# Nanobody changes against retinoic acid receptor responder protein 2

The target is retinoic acid receptor responder protein 2 from Elopomorpha: MSCQLLFLLLTVGACVSSTEGRRSYDQLPDRYKKGVDLAREHLLLYGSFPYHLLFVKSLNASAVETGFGGKYIYHNFDLKATTCSNDTVDPDPKRCPFRDDRTLINCAVCYKIFSGKVQKVPMPYVTCAHKPFVTQEQADKRFAQCTKMFERASAYIRTLLQQLFGANSTLAADHAGSQD

The starting nanobody, numbered sequentially rather than by an antibody scheme: QVQLQESGGGLVQAGGSLRLSCAASGRSFSDFSYGWFRQAPGKEREFVATINSGGGRTYYTDSVKGRFTISRDNAKNTVYLQMNSLKPDDTAVYYCAADSMITTRRFDQDSYDYWGQGTQVTVSS

Modelled complex:
């Protein structure tokens, strides 16, 4: 199963998630800050929120090493509405007070990082919703989409290396068995 | 939680126009994004158009750009697909779909949790 290969390649991402616990944005490891930034940018461009949304807490976070020095990141976290309008110039939206009259926004993001930069390929998966609308089925779908994305990327690299170097290549042999 | 019912399909000659309606019932109409998908006989369901919850962002598959317009009326809890300059290739069952999530995968039918039963559009040559 391709999940077993991803599990075997898993760095101590689960340990990072457990040691980090719930932290403010400034205390997040940089690799997870990137996901919060992606979600906030996505919501600004495609959401309908007239106010800035800021990070509240991580619910789950993990990282899986890829071959060649990259990492696949999964991050599930909550954002909360602030009193600062998206339409006004605000010198520091991160200092905007939270408001208590809106639901939390829950986001799940998946992306590849290489050399500290979020890669455009594979394209980051970002999904956000008002937290009460996030059912268990939706949460499972989100995680499965992330897993599928990482499995496809791993399988593609292994196939290319097999084609280039033959059946004995082990550089991309991360035991990802299934292909789409 | 959300129920969707399409209407406005029918038979039309090439070059003609139709307007599809999708009546949504249930709470939170204004919080949802809506999409139109279509399925021609023997083909997979495909993305046609989507509109975000605020109504300011619309997206179309290339084959309908300039001919179809998605819109929403929050007061009537209704989403519309205005279809102009119809071609025989537009013949399909058209489905309305709703999604409470804002996602980079908004063209993927798996991102939508609520679906109508569909309305047939037939474009004769």
């Amino acid at each position: 199963m391709s999940c077993q290969l991803l599990f075997l390649l898993l760095t101590v991402g689960a340990c990072v998630s457990s040691t980090e616990g719930r932290r403010s944005y400034d205390q997040l490891p940089d690799r997870y800050k990137k996901g919060v930034d992606l979600a906030r940018e996505h919501l600004l461009l495609y959401g309908s929120f007239p106010y800035h949304l800021l990070f509240v807490k991580s619910l789950n976070a993990s990282a899986v090493e890829t071959g060649f020095g990259g990492k696949y990141i999964y991050h599930n976290f909550d954002l909360k509405a602030t009193t600062c309008s998206n339409d006004t110039v605000d010198p520091d939206p991160k200092r905007c007070p939270f408001r208590d009259d809106r639901t939390l926004i829950n986001c799940a993001v998946c992306y590849k990082i290489f050399s500290g930069k979020v890669q455009k390929v594979p394209m980051p998966y970002v999904t956000c919703a008002h937290k009460p609308f996030v059912t268990q089925e939706q949460a499972d779908k989100r995680f499965a989409q992330c897993t599928k994305m990482f499995e496809r990327a791993s399988a593609y690299i292994r196939t290319l290396l097999q084609q280039l170097f033959g059946a004995n290549s082990t550089l991309a042999a991360d035991h990802a068995g299934s292909q789409d | 939680q959300v129920q969707l019912q399409e209407s406005g399909g029918g038979l039309v000659q090439a070059g003609g126009s139709l307007r599809l309606s999708c009546a949504a019932s249930g709470r939170s109409f204004s919080d949802f994004s809506y999409g139109w998908f279509r399925q021609a006989p023997g083909k997979e369901r495909e993305f046609v158009a989507t509109i975000n919850s605020g109504g300011g962002r619309t997206y179309y598959t290339d084959s309908v750009k300039g001919r179809f317009t998605i819109s929403r009326d929050n007061a009537k809890n209704t989403v519309y697909l205005q279809m102009n300059s119809l071609k025989p290739d537009d013949t399909a069952v058209y489905y309305c779909a709703a999604d409470s999530m804002i996602t980079t995968r908004r063209f993927d039918q798996d991102s939508y949790d609520y679906w109508g039963q569909g309305t047939q559009v037939t474009v004769s040559s």

All structures and binding effects here are a prediction model's presumably sensible estimates, not measurements.

## Ile102 to Val

Problem: What does shortening the binder's CDR3 residue Ile102 to Val do?

Solution: Predicted affinity decreases sharply. Ile102 rests against target Leu43 and Phe49, its backbone hydrogen-bonding to that of target Cys128. The candidate cannot be placed reliably, perhaps because valine underfills this hydrophobic patch.

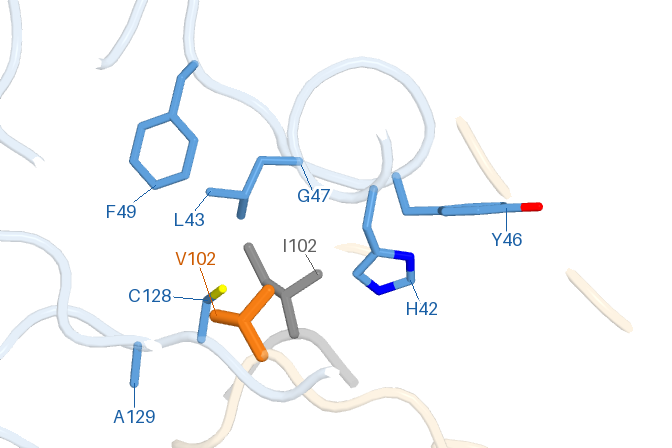
Ile102 to Val, overlaid on the earlier pose, with the old side chain gray, the new orange, and target residues including Leu43, Phe49 and Cys128 blue. These views use one predicted model apiece and draw its polar contacts as dashes; some don't hold up in repeat predictions, and the text doesn't count them.

## Ser111 to Glu

Problem: How does changing Ser111 to Glu in CDR3 fare?

Solution: There is a large decrease in predicted affinity. Ser111 has no lasting target contact to lose, and the candidate's placement is uncertain, so contacts offer no explanation.

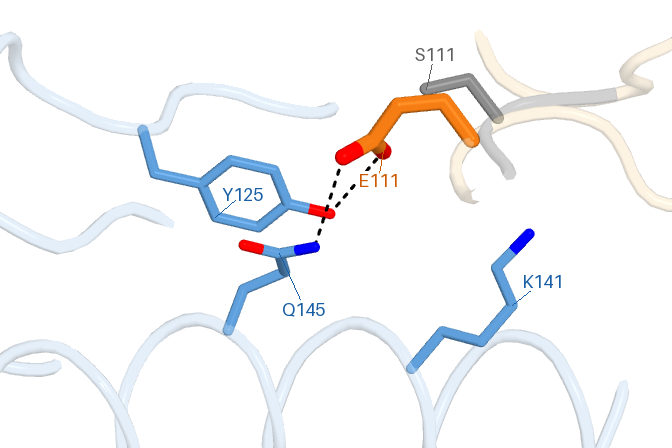
Ser111 to Glu, with target Tyr125, Lys141 and Gln145.

## Asn52 to Arg, Met101 to Trp, Ile102 to Val

Problem: What if CDR2's Asn52 to Arg joins CDR3's Met101 to Trp and Ile102 to Val?

Solution: Predicted affinity decreases greatly, and no dependable binding arrangement emerges. Valine, already costly alone, is a plausible cause, but this candidate cannot separate the changes.

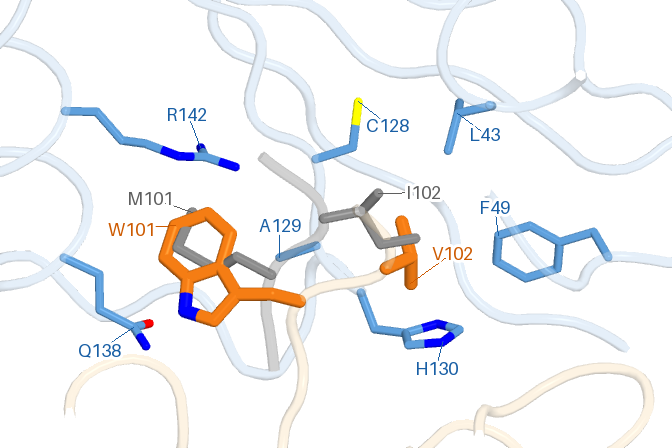
Ile102 to Val and Met101 to Trp, with target Leu43, Phe49 and Arg142.

## Met101 to Ser

Problem: What follows from changing the binder's Met101 to Ser?

Solution: A steep decrease in predicted affinity follows. Methionine lies against target Thr127, Ala129 and Arg142. Small, polar serine probably cannot cover that surface, though its own position is unresolved.

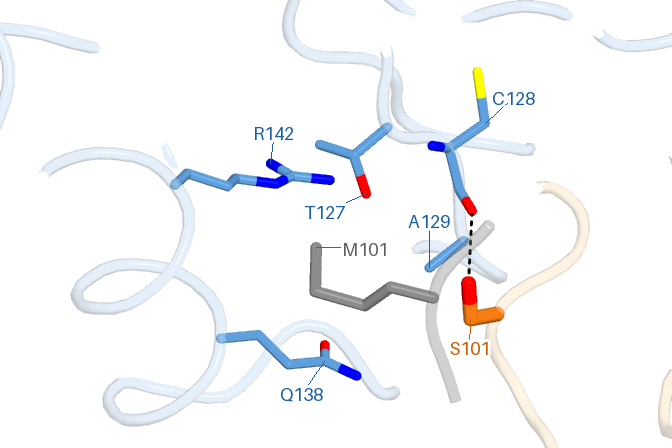
Met101 to Ser, with target Thr127, Ala129 and Arg142.

## Met101 to Trp, Arg106 to Ile, Ser111 to Glu

Problem: How do Met101 to Trp, Arg106 to Ile and Ser111 to Glu fare together in CDR3?

Solution: Predicted affinity increases, and this candidate replaces the start as the incumbent, the best design so far. Trp101 keeps methionine's partners and adds target Cys128, Val134 and Gln138. Ile106 gives up arginine's contact with target Tyr46.

Glu111 hydrogen-bonds to target Tyr125 and forms a salt bridge with target Arg142, which binder Asp99 and Asp113 now also pair with. No single change can take the credit, but glutamate's effect apparently depends on its surroundings.

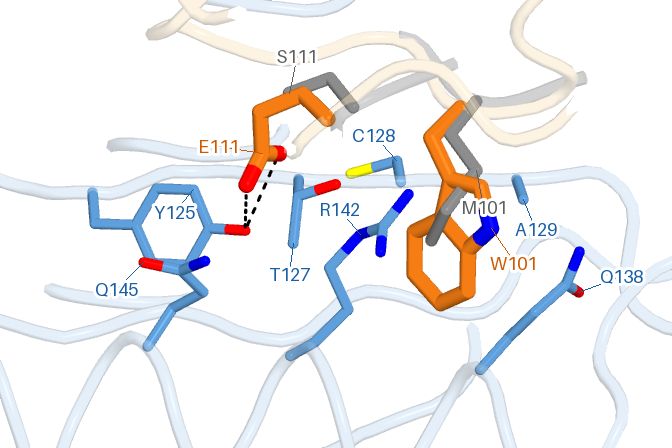
Met101 to Trp and Ser111 to Glu, with target Tyr125, Gln138 and Arg142.

## Ile102 to Val, alongside Trp101

Problem: What does Ile102 to Val do in this incumbent?

Solution: Again predicted affinity decreases sharply. Valine keeps the backbone bond to target Cys128 and contact with target Leu43, Tyr46 and Gly47, but misses Phe49. Binder Asp99 and Asp113 also lose their salt bridges to target Arg142, so the cost may extend beyond the missing methyl group.

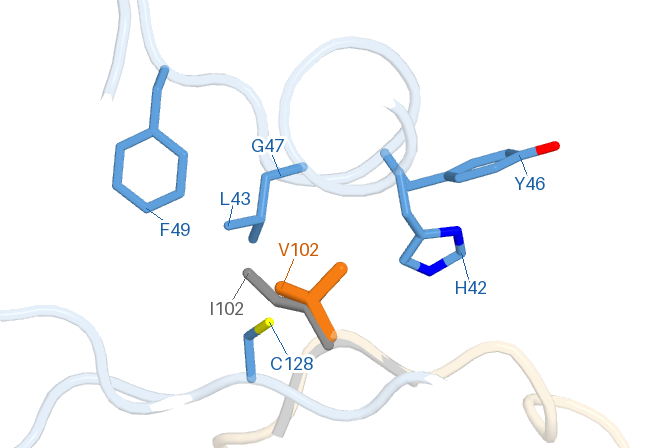
Ile102 to Val, with target Leu43, Tyr46 and Phe49.

## Gly54 to Leu

Problem: What comes of changing Gly54 to Leu in CDR2?

Solution: Predicted affinity decreases. Leucine meets target Gly47 and Phe49, but glycine's backbone hydrogen bond to target Ser48 disappears, as does the bridge from binder Asp113 to target Arg142. The added packing seemingly fails to compensate.

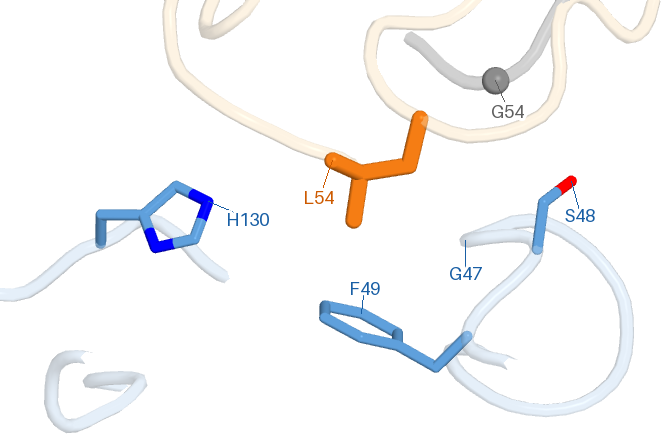
Gly54 to Leu, with target Gly47, Ser48 and Phe49.

## Tyr59 to Ser

Problem: How does the binder respond to Tyr59 to Ser in CDR2?

Solution: Predicted affinity is about unchanged, and the incumbent stays. The ring's contact with target Tyr46 vanishes, suggesting it is dispensable or offset by shifts elsewhere.

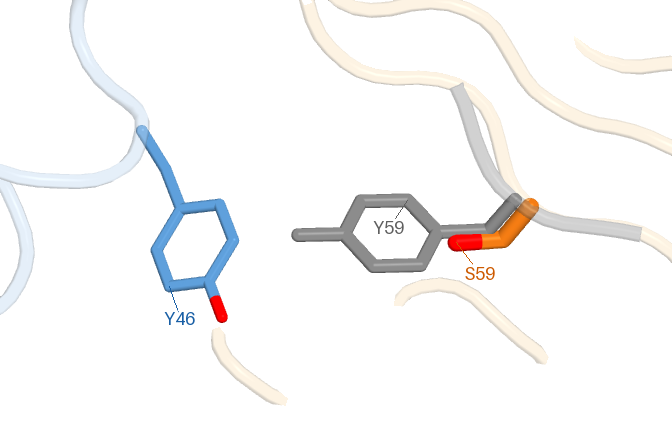
Tyr59 to Ser, with target Tyr46.

## Asn52 to Arg

Problem: What does the binder change Asn52 to Arg do alone?

Solution: Predicted affinity increases, and Arg52 is carried forward. Asparagine hydrogen-bonds to target Ser48 and the Tyr46 backbone, whereas arginine has no stable target partner. The benefit may be indirect: new hydrogen bonds join binder Gly55 to target Ser48 and binder Asp110 to target Gln145, although other contacts lapse.

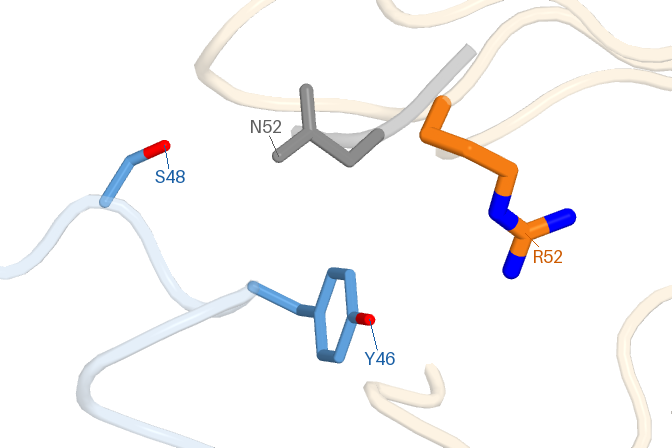
Asn52 to Arg, with target Tyr46 and Ser48.

## Ser100 to Gly

Problem: What is the effect of Ser100 to Gly in CDR3?

Solution: An increase in predicted affinity makes this the incumbent. Both residues only graze target Cys128 and Ala129, so contacts do not explain it. Glycine's backbone freedom might help the loop settle.

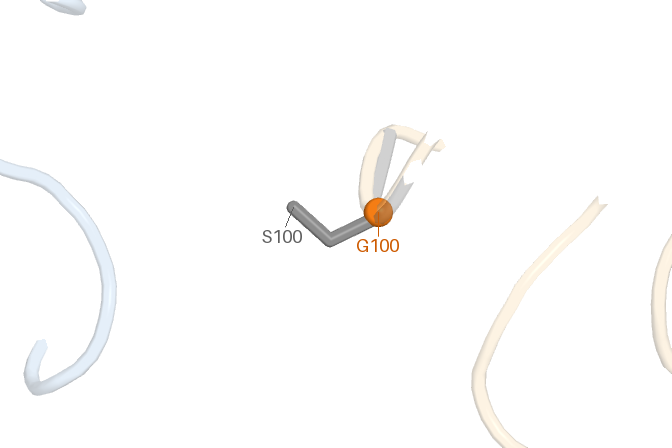
Ser100 to Gly, with no target residue near enough to draw.

## Tyr34 to Phe

Problem: What happens when Tyr34 to Phe removes a CDR1 hydroxyl?

Solution: Predicted affinity holds roughly level, so Tyr34 stays. Neither ring engages the target consistently, which probably explains the indifference.

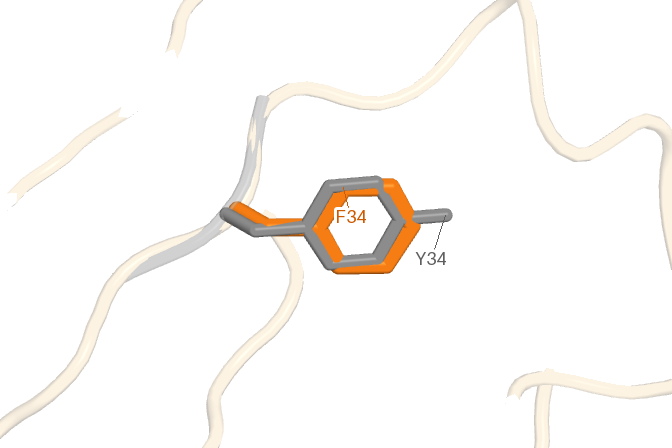
Tyr34 to Phe, with no target residue within drawing range.

## Asp113 to Leu

Problem: How does Asp113 to Leu in CDR3 turn out?

Solution: Predicted affinity decreases greatly. Aspartate hydrogen-bonds to target Gln138 and forms salt bridges with target Lys141 and Arg142. Leucine merely leans on Gln138, suggesting that this basic helix favors a negative charge.

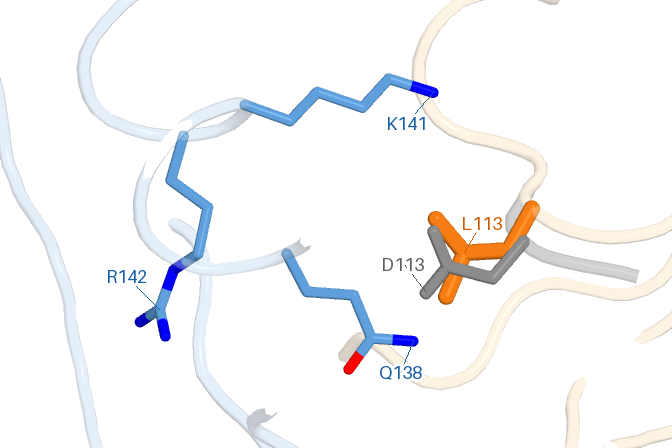
Asp113 to Leu, with target Gln138, Lys141 and Arg142.

## Asp31 to Thr, Asp99 to Arg, Ile102 to Val

Problem: What if CDR1's Asp31 to Thr accompanies CDR3's Asp99 to Arg and Ile102 to Val?

Solution: Predicted affinity hardly moves, and the incumbent remains. Neither aspartate holds the target steadily, nor does Arg99, while Thr31 only brushes target Phe133. Valine again loses target Phe49, but binder Arg52 gains contact with target Tyr46. The accompanying changes, or those adopted earlier, may cushion valine's cost.

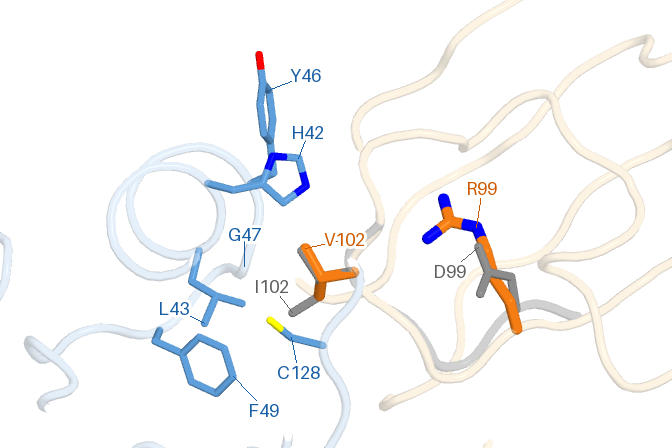
Ile102 to Val and Asp99 to Arg, with target Leu43, Tyr46 and Phe49.

## Trp101 to Ile, Thr103 to Val, Glu111 to Ile

Problem: What do Trp101 to Ile, Thr103 to Val and Glu111 to Ile do to the binder?

Solution: Predicted affinity decreases steeply, with no trustworthy placement. The changes remove the broad ring, a hydroxyl suited to bonding with target Val126's backbone, and a charge paired with target Arg142. Any of these losses could matter.

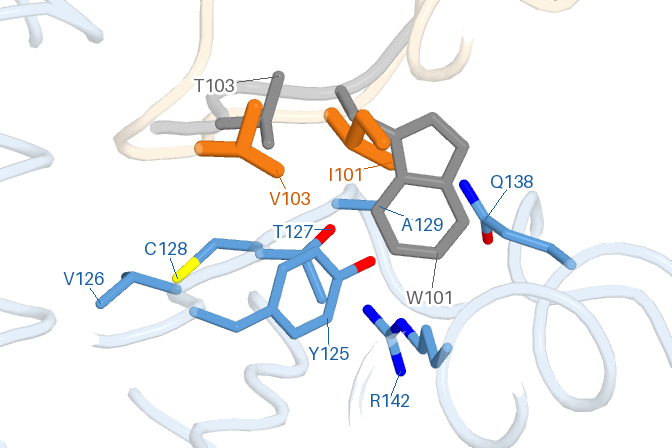
Trp101 to Ile and Thr103 to Val, with target Val126, Thr127 and Arg142.

## Ile102 to Leu, Asp113 to His, Tyr114 to Trp

Problem: How do CDR3's Ile102 to Leu, Asp113 to His and Tyr114 to Trp combine?

Solution: The result is a large decrease in predicted affinity and an uncertain complex. Tyr114 only skims target Gln138, so losing aspartate's salt bridges or altering the branching beside target Phe49 seems the likelier cause, though neither is isolated.

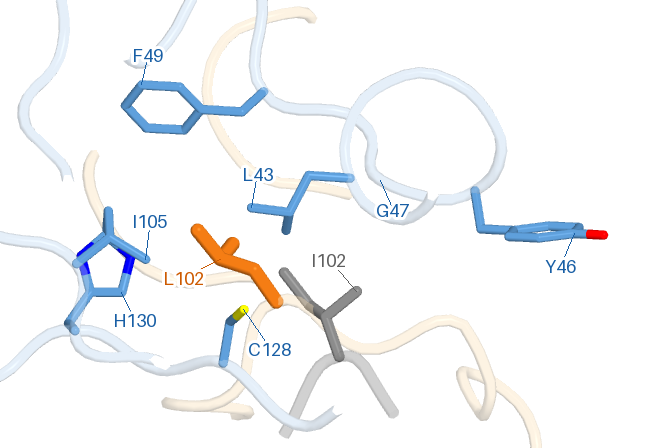
Ile102 to Leu, with target Leu43, Tyr46 and Phe49.

## Glu111 to Ser

Problem: What happens on returning the binder's Glu111 to Ser?

Solution: Predicted affinity decreases sharply. Glutamate hydrogen-bonds to target Tyr125 and Thr127 and pairs with target Arg142; short, neutral serine keeps none of this. Glutamate is thus costly in the starting design but valuable here, perhaps because the altered loop positions it differently.

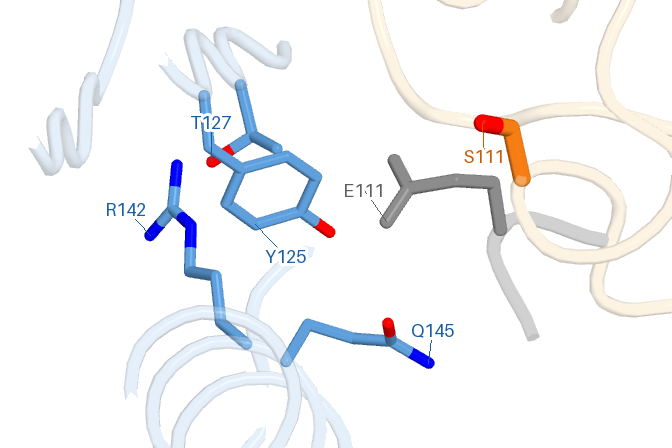
Glu111 to Ser, with target Tyr125, Thr127 and Arg142.

## Gly54 to Asn, Thr104 to Arg, Asp113 to Ile

Problem: How does the binder fare with Gly54 to Asn, Thr104 to Arg and Asp113 to Ile?

Solution: Predicted affinity decreases heavily, and the candidate cannot be positioned with confidence. Gly54 scarcely meets target Ser48, but CDR3's Thr104 nestles against target His42 and hydrogen-bonds to the backbone of target Pro124 and Val126. Arginine may crowd that spot, although losing Asp113's charge could suffice.

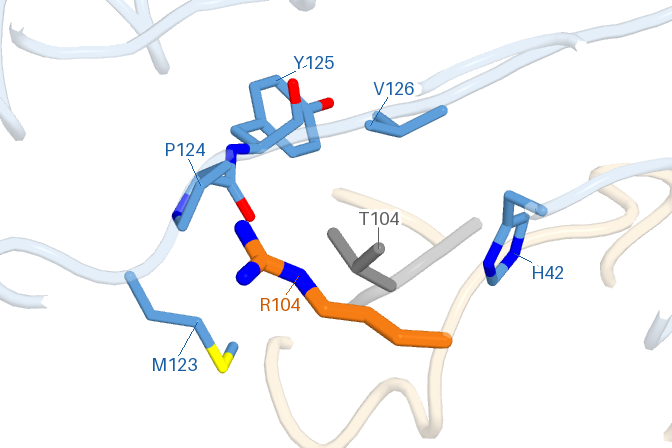
Thr104 to Arg, overlaid on the earlier pose, with target His42, Pro124 and Val126.

## What this target wants

The best design carries Asn52 to Arg, Ser100 to Gly, Met101 to Trp, Arg106 to Ile and Ser111 to Glu. Its predicted affinity is far above the start's, and its interface is confidently modelled.

Its sequence: QVQLQESGGGLVQAGGSLRLSCAASGRSFSDFSYGWFRQAPGKEREFVATIRSGGGRTYYTDSVKGRFTISRDNAKNTVYLQMNSLKPDDTAVYYCAADGWITTRIFDQDEYDYWGQGTQVTVSS

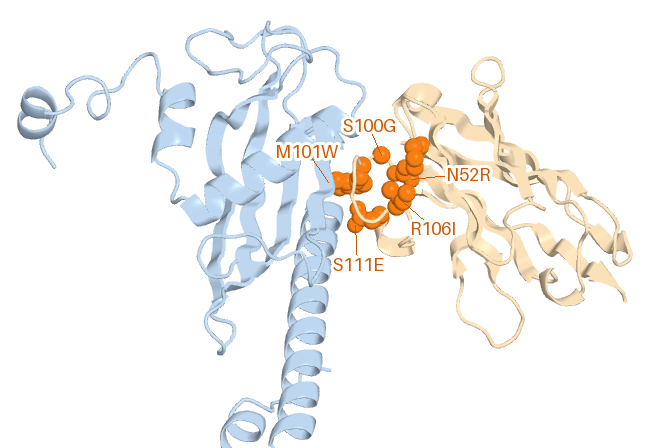
The final complex, with the target pale blue, the binder pale orange and side chains differing from the start as orange spheres.

The predictions favor an interface carried by CDR3. At binder position 101 they favor a large hydrophobic side chain, with tryptophan adopted as part of a combination. At 102 they favor isoleucine, which reaches target Phe49. Binder Thr103 and Thr104 supply compact hydrogen-bonding groups along the target strand around Val126, though neither is tested alone.

In this loop, acidic Glu111 and Asp113 suit the target helix bearing Lys141 and Arg142. Binder Gly100 and Arg52 appear to help indirectly, while Tyr34 and Tyr59 tolerate the changes tried.

The predictions argue against serine at binder position 101, leucine at 54, removing the established charges at 111 or 113, and valine at 102, which is tolerated in only one combination.